# A nanobody against a beta-sandwich domain of *Nocardia* LtfC/p132/Gp6

## The target and the starting design

The target is the LtfC/p132/Gp6 beta-sandwich domain-containing protein from *Nocardia*. The binder is a nanobody of 121 residues. Both chains are numbered sequentially, so binder positions do not follow an antibody numbering scheme.

Target sequence: MVDYLGYRPNKSTIILSRSAAFTQRFEVTGTPLPNGTTSWIDIYDSDDELLTTWTATTISGTVVDYLIEPQHTEDVAVRTHANYNLYLNYPGTRLPYCWFRGPIVRE

Starting design, the first baseline: QVQLQESGGGLVQPGGSLRLSCAASGRTISRYSASWFRQAPGKEREFVAVASPSIGESFYADSVQGRFTVSRDDAKNTVYLQMNSLKPEDTAVYYCAISKKSFDIYNADYWGQGTQVTVSA

Predicted complex (target, then binder):
Amino acid sequence: MVDYLGYRPNKSTIILSRSAAFTQRFEVTGTPLPNGTTSWIDIYDSDDELLTTWTATTISGTVVDYLIEPQHTEDVAVRTHANYNLYLNYPGTRLPYCWFRGPIVRE
Amino acid sequence: QVQLQESGGGLVQPGGSLRLSCAASGRTISRYSASWFRQAPGKEREFVAVASPSIGESFYADSVQGRFTVSRDDAKNTVYLQMNSLKPEDTAVYYCAISKKSFDIYNADYWGQGTQVTVSA
Repeated sequence: MVDYLGYRPNKSTIILSRSAAFTQRFEVTGTPLPNGTTSWIDIYDSDDELLTTWTATTISGTVVDYLIEPQHTEDVAVRTHANYNLYLNYPGTRLPYCWFRGPIVRE
Repeated sequence: QVQLQESGGGLVQPGGSLRLSCAASGRTISRYSASWFRQAPGKEREFVAVASPSIGESFYADSVQGRFTVSRDDAKNTVYLQMNSLKPEDTAVYYCAISKKSFDIYNADYWGQGTQVTVSA
């Protein structure tokens, strides 16, 4: 997926459950992610003000894994109309790539 | 409403240094992307640097990478641009800007009035 520069972000919904961790694997197809790649999720409220940032737990090969424990998801899970941008930052790039974005909803 | 006030511009010789400051008032900017743009006469405004409100990361245009450093002091509600090894092509009006959500190399949500930087022998 490193050849997706200039691609529009994938629109996807994050679903959070009260009392549960956020566990999600994101995968690129093709070439493994370069060493030094970072990833994070900026979480916004309904006014698009930054609430918090979650960082990737592991990045290896083609995979970015998130495991965010319930004490860190609860403040987001109680919000209405929260939304996010998930960024992928390759070493040597000028700006981070917004890989996914969308609403955050509670189940 | 937020107000952004730049300072620290001036005339400097090639190879010199300047530090620009951008004081924000009316709103706390710690949750915003804080960026610098510049515009030379007759040219389009261009991205220079951005300090993310997220985990401690800053990003730079290729033309300034390694020479300029953007930083923020959230306690003072202020953004800085340290400019080293200045070149004549760095001559421009420098604008401070902040944005709620995105890293955008073309635009921002709020803008300062600009400060002139002139690099000439």

No binding was measured here: the structures and the effects of every mutation alike come from a structure prediction model.

In the starting model, CDR1 faced an acidic loop of the target. Binder Arg27 formed a salt bridge with target Glu49, Tyr32 hydrogen-bonded to the same residue, and Arg31 lay against target Leu50. In CDR2, Ser54 hydrogen-bonded to target Asp42 and touched Thr53, while Phe59 covered target Asn89, Arg94, Leu95 and Pro96. CDR3 ran beside the target's strands. There, Lys101 paired with target Asp48 and its backbone hydrogen-bonded to Tyr44, Asn85 and Tyr87, while Phe103 and Ile105 met the greasy loop around target Leu95. Framework residue Phe47 also touched Leu95.

## Arg31→Tyr/Ser54→Ala

This double variant, with one mutation in CDR1 and one in CDR2, was predicted to bind much worse than the starting design, which remained the baseline. Arg31 had rested on target Leu50, and Ser54 had hydrogen-bonded to target Asp42 and touched Thr53. The model could not place either replacement with confidence. Ala54 has no side-chain group to hydrogen-bond with Asp42, which may have contributed, but the pair cannot be split into separate effects.

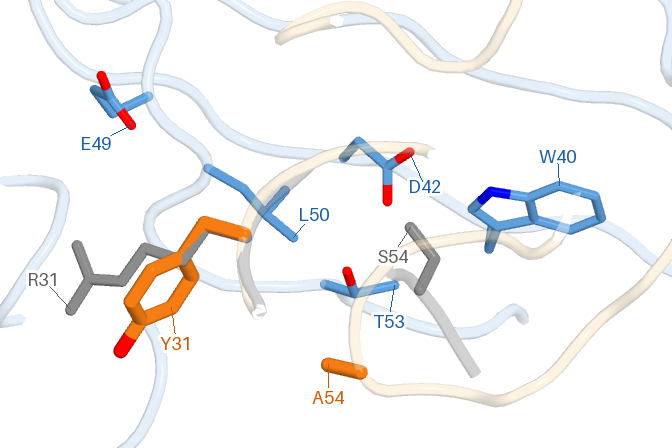
Arg31→Tyr and Ser54→Ala laid onto the earlier design's pose, with the old side chains gray, the new ones orange, and target residues Asp42, Glu49, Leu50 and Thr53 among those in blue. In every panel, a dashed line is a polar contact in that particular model; only those that persist from model to model count as bonds in the text.

## Ser54→Asp

Mutating Ser54 alone, in CDR2, to Asp was predicted to be highly damaging, and the baseline stood. The serine's hydrogen bond to target Asp42 and its contact with Thr53 had no reliable counterpart in the variant. Charge is a likely reason: the mutation set a second negative side chain near the target's own Asp42.

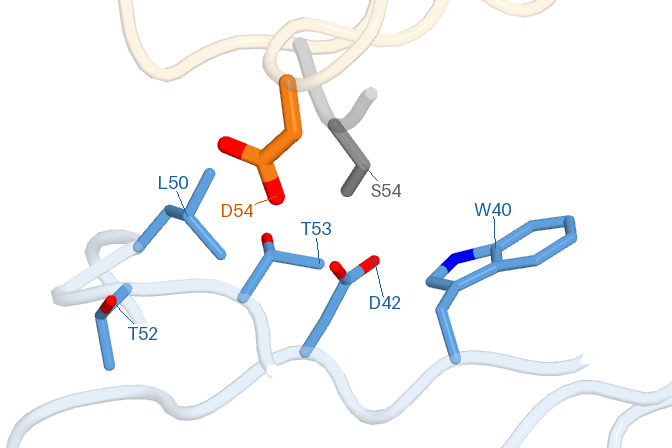
Ser54→Asp laid onto the earlier design's pose, near target residues Asp42, Leu50 and Thr53.

## Tyr32→Arg/Ile55→Thr

With Tyr32 in CDR1 changed to Arg and Ile55 in CDR2 to Thr, predicted affinity decreased, though less severely than in the variants above. The baseline was kept. Arg32 exchanged the tyrosine's hydrogen bond to target Glu49 for a salt bridge, and Thr55 lay against target Trp40, where Ile55 had only grazed Thr53. Ser102 also gained hydrogen bonds to target Asp42 and, through its backbone, Tyr44. Against that, Arg31 lost Leu50, and Lys101 lost its salt bridge with Asp48 and its backbone bond to Asn85. The new salt bridge perhaps did not repay those losses, but the model does not show which mutation caused them.

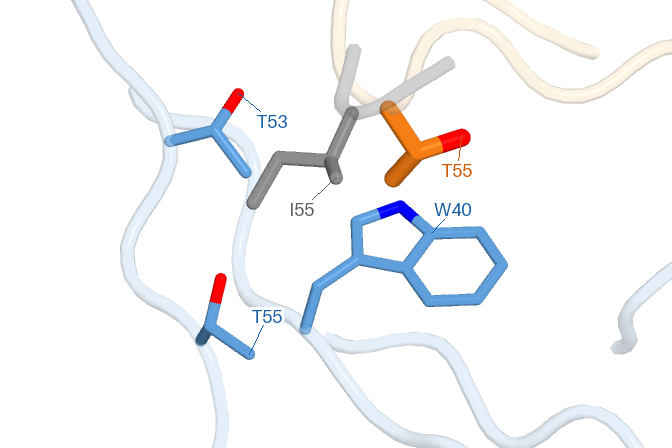
Ile55→Thr, with target residues Trp40, Thr53 and Thr55.

## Phe59→Ile

At Phe59, near the end of CDR2, the mutation to Ile made the variant far less likely to bind, by the model, and it was not carried forward. Phe59 had spread over target Asn89, Arg94, Leu95 and Pro96; Ile59 had no dependable position there. Ile is hydrophobic too, so the missing aromatic ring is the more probable cause.

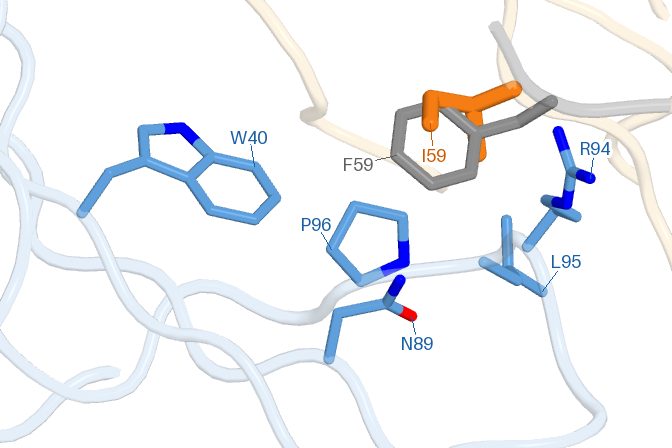
Phe59→Ile, with target residues Asn89, Arg94, Leu95 and Pro96 among those drawn.

## Phe59→Asp

The same position was next changed to Asp, with a strongly negative predicted effect, and Phe59 stayed in the baseline. The phenylalanine's contacts with Asn89, Arg94, Leu95 and Pro96 were not confidently replaced. Asp could in principle attract the target's Arg94, but that apparently did not make up for losing a large hydrophobic side chain.

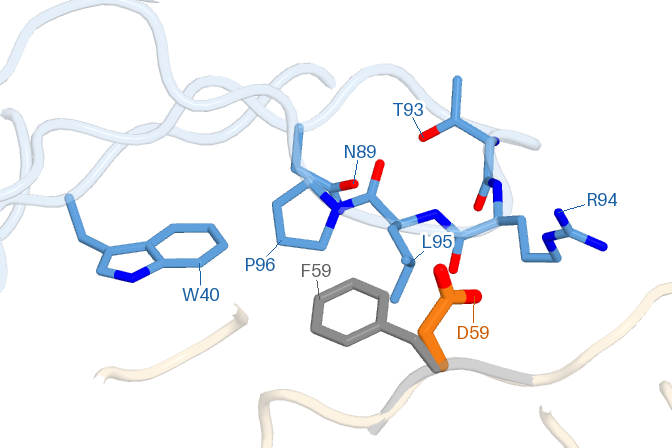
Phe59→Asp laid onto the earlier design's pose, with target residues Asn89, Arg94, Leu95 and Pro96 among those drawn.

## Phe59→Trp

Changing Phe59 to Trp was predicted to be advantageous, and this variant became the new baseline. Trp59 kept all four of the phenylalanine's target neighbors, Asn89, Arg94, Leu95 and Pro96. It also reached Trp40 and added a hydrogen bond to Asn89. The gain probably reflects the larger aromatic surface, together with a polar group that Phe lacks.

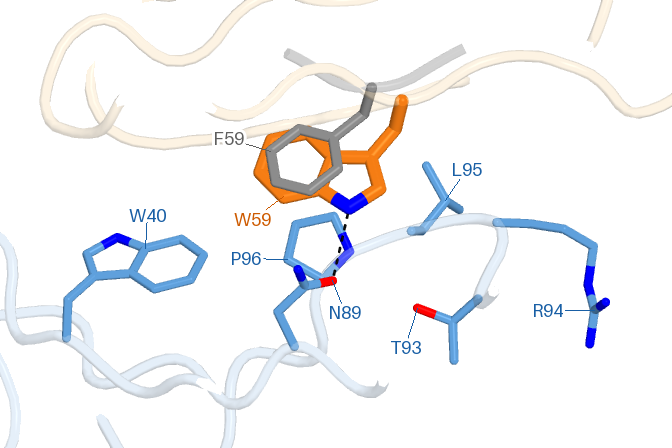
Phe59→Trp, with target residues Trp40, Asn89, Arg94, Leu95 and Pro96 among those drawn.

## Trp59→Tyr

From this baseline, replacing Trp59 with Tyr was predicted to bind much worse, so Trp59 was retained. Tyr59 still lay against target Leu95 and Pro96, but the contacts with Trp40, Asn89 and Arg94 disappeared, as did the hydrogen bond to Asn89. Tyr is aromatic and can hydrogen-bond, but it is smaller than Trp, which may be why it covered less of the site.

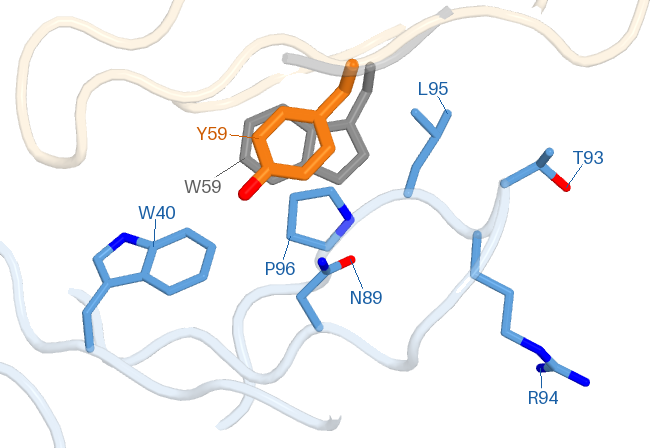
Trp59→Tyr, with target residues Trp40, Asn89, Arg94, Leu95 and Pro96 among those drawn.

## Ser54→Tyr

Tyr in place of Ser54 was sharply unfavorable in the prediction, and the baseline did not change. Ser54 still hydrogen-bonded to target Asp42 and touched Thr53, whereas Tyr54 had no trustworthy placement. Tyr can also form hydrogen bonds, so its much greater bulk is the likelier problem.

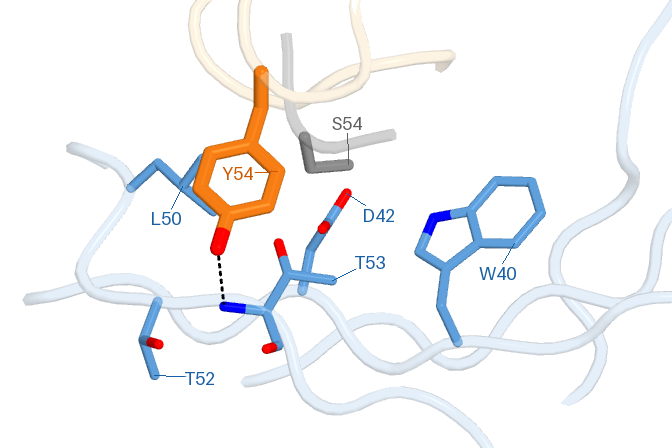
Ser54→Tyr, near target residues Asp42, Leu50 and Thr53.

## Arg27→Asn/Ile105→Val

This variant, pairing a CDR1 mutation with one in CDR3, was predicted to bind worse, and the baseline held. In the current model Arg27 only just reached target Glu49, and Asn27 made no lasting contact. Ile105 had packed against target Leu95; Val105, a slightly smaller side chain, hardly met it. Ser102 gained hydrogen bonds to Asp42 and, through its backbone, to Tyr44 and Tyr87. Meanwhile Lys100 lost its contacts with Asp47 and Asp48, and Lys101 its backbone bond to Asn85. Weaker hydrophobic contact at Leu95 may have contributed, but the two mutations were not tested apart.

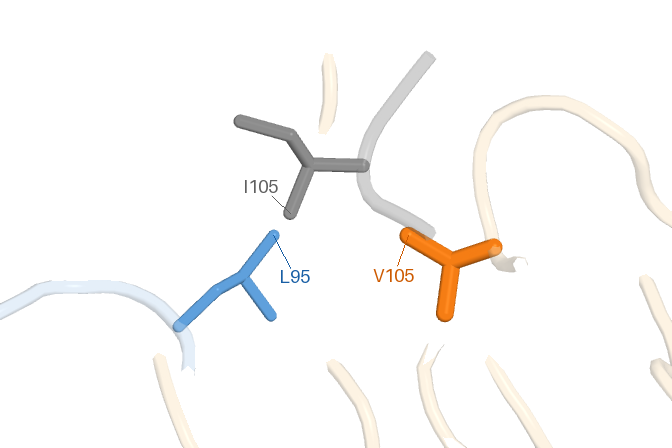
Ile105→Val, the old binder laid onto the new pose, with target residue Leu95.

## Arg31→Leu

Mutated alone, CDR1 residue Arg31 gave a large predicted loss as Leu, and Arg31 stayed. In this baseline it packed on target Leu50 and its side chain hydrogen-bonded to that residue's backbone. Leu31 was not confidently placed. Leu could suit a hydrophobic neighbor but cannot supply a side-chain hydrogen bond, which plausibly explains the result.

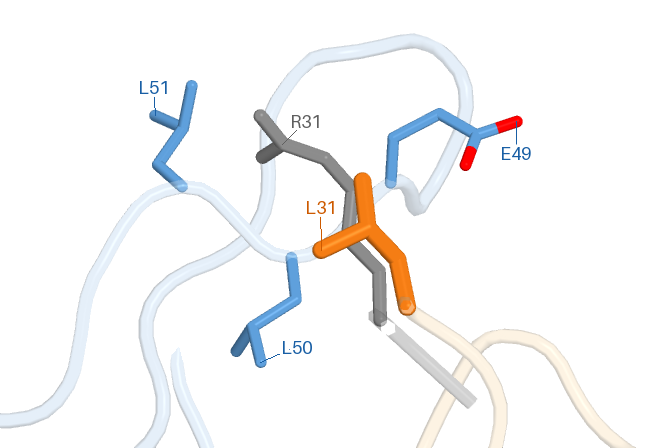
Arg31→Leu, with target residues Glu49, Leu50 and Leu51.

## Tyr32→Asn/Ser54→Tyr

Here Tyr32 in CDR1 became Asn while Ser54 in CDR2 became Tyr, and the variant was far less likely to bind, by the model. The baseline remained. Tyr32 had hydrogen-bonded to and packed on target Glu49, and Ser54 had held Asp42 and Thr53; neither new residue was reliably positioned. Ser54→Tyr had been just as unfavorable alone, so its bulk may account for much of this, and the part played by Asn32 stays unknown.

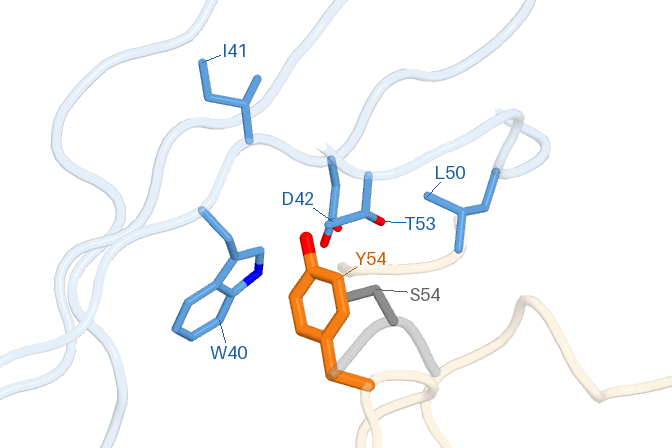
Ser54→Tyr laid onto the earlier design's pose, with target residues Asp42, Leu50 and Thr53 among those drawn.

## Arg31→Tyr/Ser54→Gly

For this pairing of CDR1 and CDR2 mutations, predicted affinity decreased greatly, and neither was kept. Arg31's packing and hydrogen bond at target Leu50, and Ser54's contacts with Asp42 and Thr53, gave way to residues without a confident placement. Gly has no side chain to hydrogen-bond with Asp42, a probable handicap, though the two effects cannot be separated.

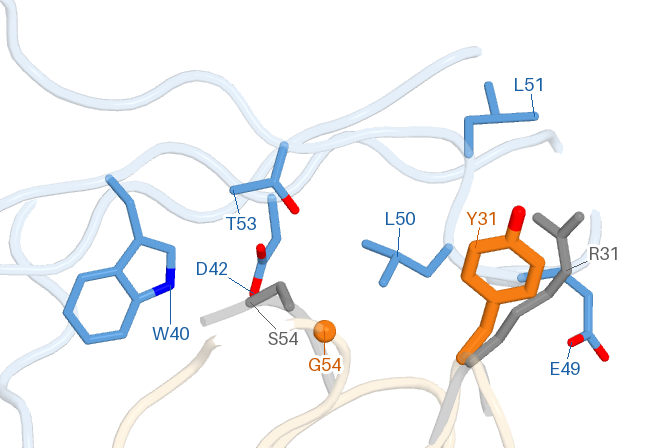
Arg31→Tyr and Ser54→Gly laid onto the earlier design's pose, with target residues Asp42, Glu49, Leu50 and Thr53 among those drawn.

## Trp59→Lys

Lys at position 59 was predicted to be severely damaging, leaving Trp59 in the baseline. The tryptophan's contacts with Trp40, Asn89, Arg94, Leu95 and Pro96 had no confident replacement. Asp had also failed at this position, so the lost aromatic surface seems a better explanation than the sign of the charge.

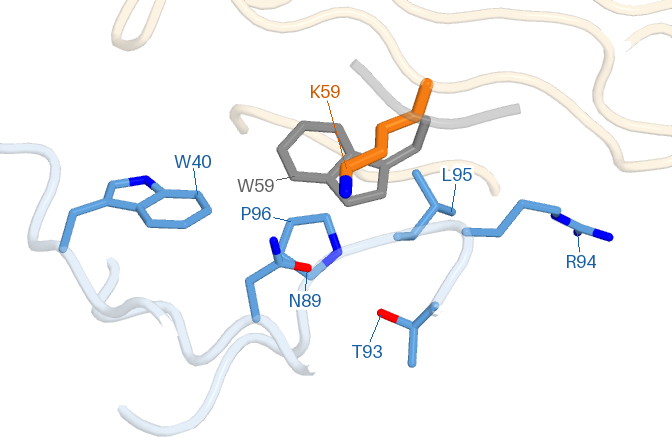
Trp59→Lys, with target residues Trp40, Asn89, Arg94, Leu95 and Pro96 among those drawn.

## Glu57→Leu/Ser102→Leu

Together, Glu57→Leu in CDR2 and Ser102→Leu in CDR3 were predicted to bind better, and the pair was carried into the new baseline. Glu57 had made no steady contact, and Leu57 only brushed target Thr38 and Asn89. Leu102 changed more, packing on target Tyr87 and Pro96 where Ser102 had scarcely met Tyr87. Nearby, Phe103 gained Pro9, Cys98 and a backbone hydrogen bond to Tyr87, but lost Pro96; Pro53 lost Leu50, and Lys101 its backbone bond to Asn85. Added hydrophobic contact probably helped, although the share of each mutation is unresolved.

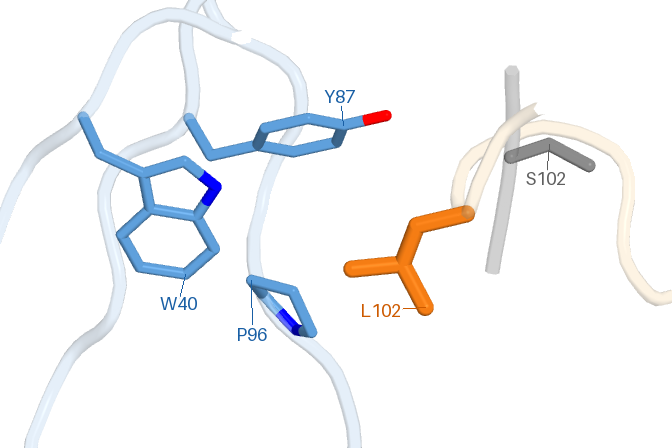
Ser102→Leu, with target residues Trp40, Tyr87 and Pro96.

## Tyr106→Asp

Tyr106, late in CDR3, was changed to Asp, and the predicted effect was negative; the baseline was unchanged. Tyr106 had packed on target Leu95, while Asp106 made no steady contact, and Phe103 lost its contact with target Arg101. A small charged side chain is likely a poor partner for hydrophobic Leu95.

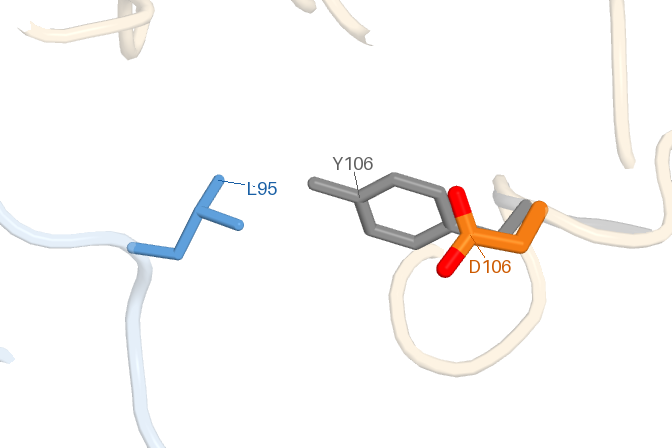
Tyr106→Asp, with target residue Leu95.

## Trp59→Tyr on the Leu57/Leu102 baseline

Trp59→Tyr was modelled again in this newer background, where it was once more predicted to bind much worse. Trp59 stayed. This time Tyr59 had no confident placement at all, and the tryptophan's contacts with Trp40, Asn89, Arg94, Leu95 and Pro96 went unreplaced. The smaller aromatic surface of Tyr remains a reasonable explanation.

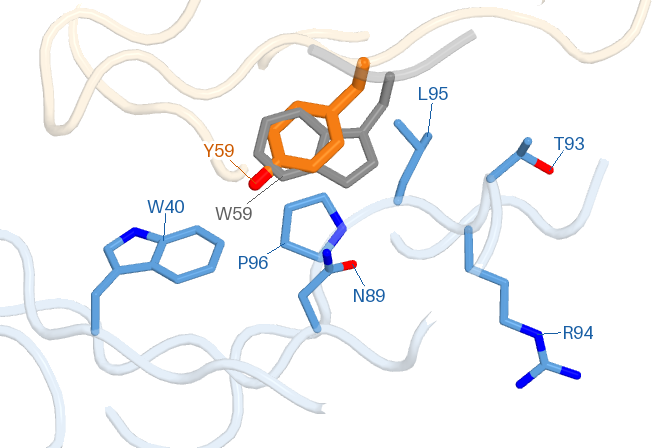
Trp59→Tyr, with target residues Trp40, Asn89, Arg94, Leu95 and Pro96 among those drawn.

## The final design

The best design overall carried Phe59→Trp, Glu57→Leu and Ser102→Leu. It was predicted to bind far better than the starting design, with moderate confidence in the modelled interface.

Final design: QVQLQESGGGLVQPGGSLRLSCAASGRTISRYSASWFRQAPGKEREFVAVASPSIGLSWYADSVQGRFTVSRDDAKNTVYLQMNSLKPEDTAVYYCAISKKLFDIYNADYWGQGTQVTVSA

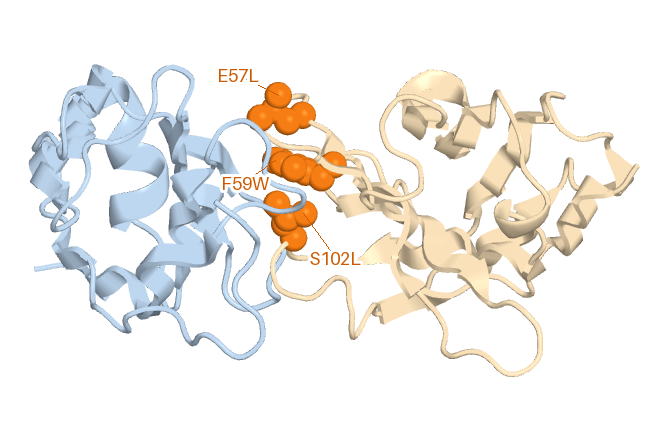
The whole final complex, with the target pale blue, the binder pale orange, and the side chains that differ from the start shown as orange spheres.

## What this target wants from a binder

The predictions favor a broad aromatic side chain at binder position 59, over target Trp40, Asn89, Arg94, Leu95 and Pro96. Trp was preferred to Phe, and Tyr fell well short of Trp in two backgrounds. Ile, Asp and Lys also did badly, so neither greasiness nor charge alone seems sufficient.

Position 54 favors a small side chain that can hydrogen-bond, beside target Asp42 and Thr53. Asp and Tyr each failed there alone; Ala and Gly failed only alongside Arg31→Tyr, so the case against them is less certain. Arg is favored at position 31, near target Leu50: Leu was damaging alone, while Tyr was tried only in pairs.

Around target Leu95, the predictions favor hydrophobic or aromatic contact. Asp at position 106 was unfavorable, and Ile105→Val may have been, though it was tested only with Arg27→Asn. Leu at 102 appears useful against target Tyr87 and Pro96, but its benefit was never separated from that of Leu57.

The target's acidic stretch, Asp47 to Glu49, faces Arg27, Tyr32, Lys100 and Lys101 in the final model. Positive and hydrogen-bonding side chains suit it chemically, yet neither lysine was mutated, and positions 27 and 32 were changed only in combination. The features to avoid are bulk or negative charge at 54, loss of the large aromatic at 59, and a negative charge at 106 facing Leu95.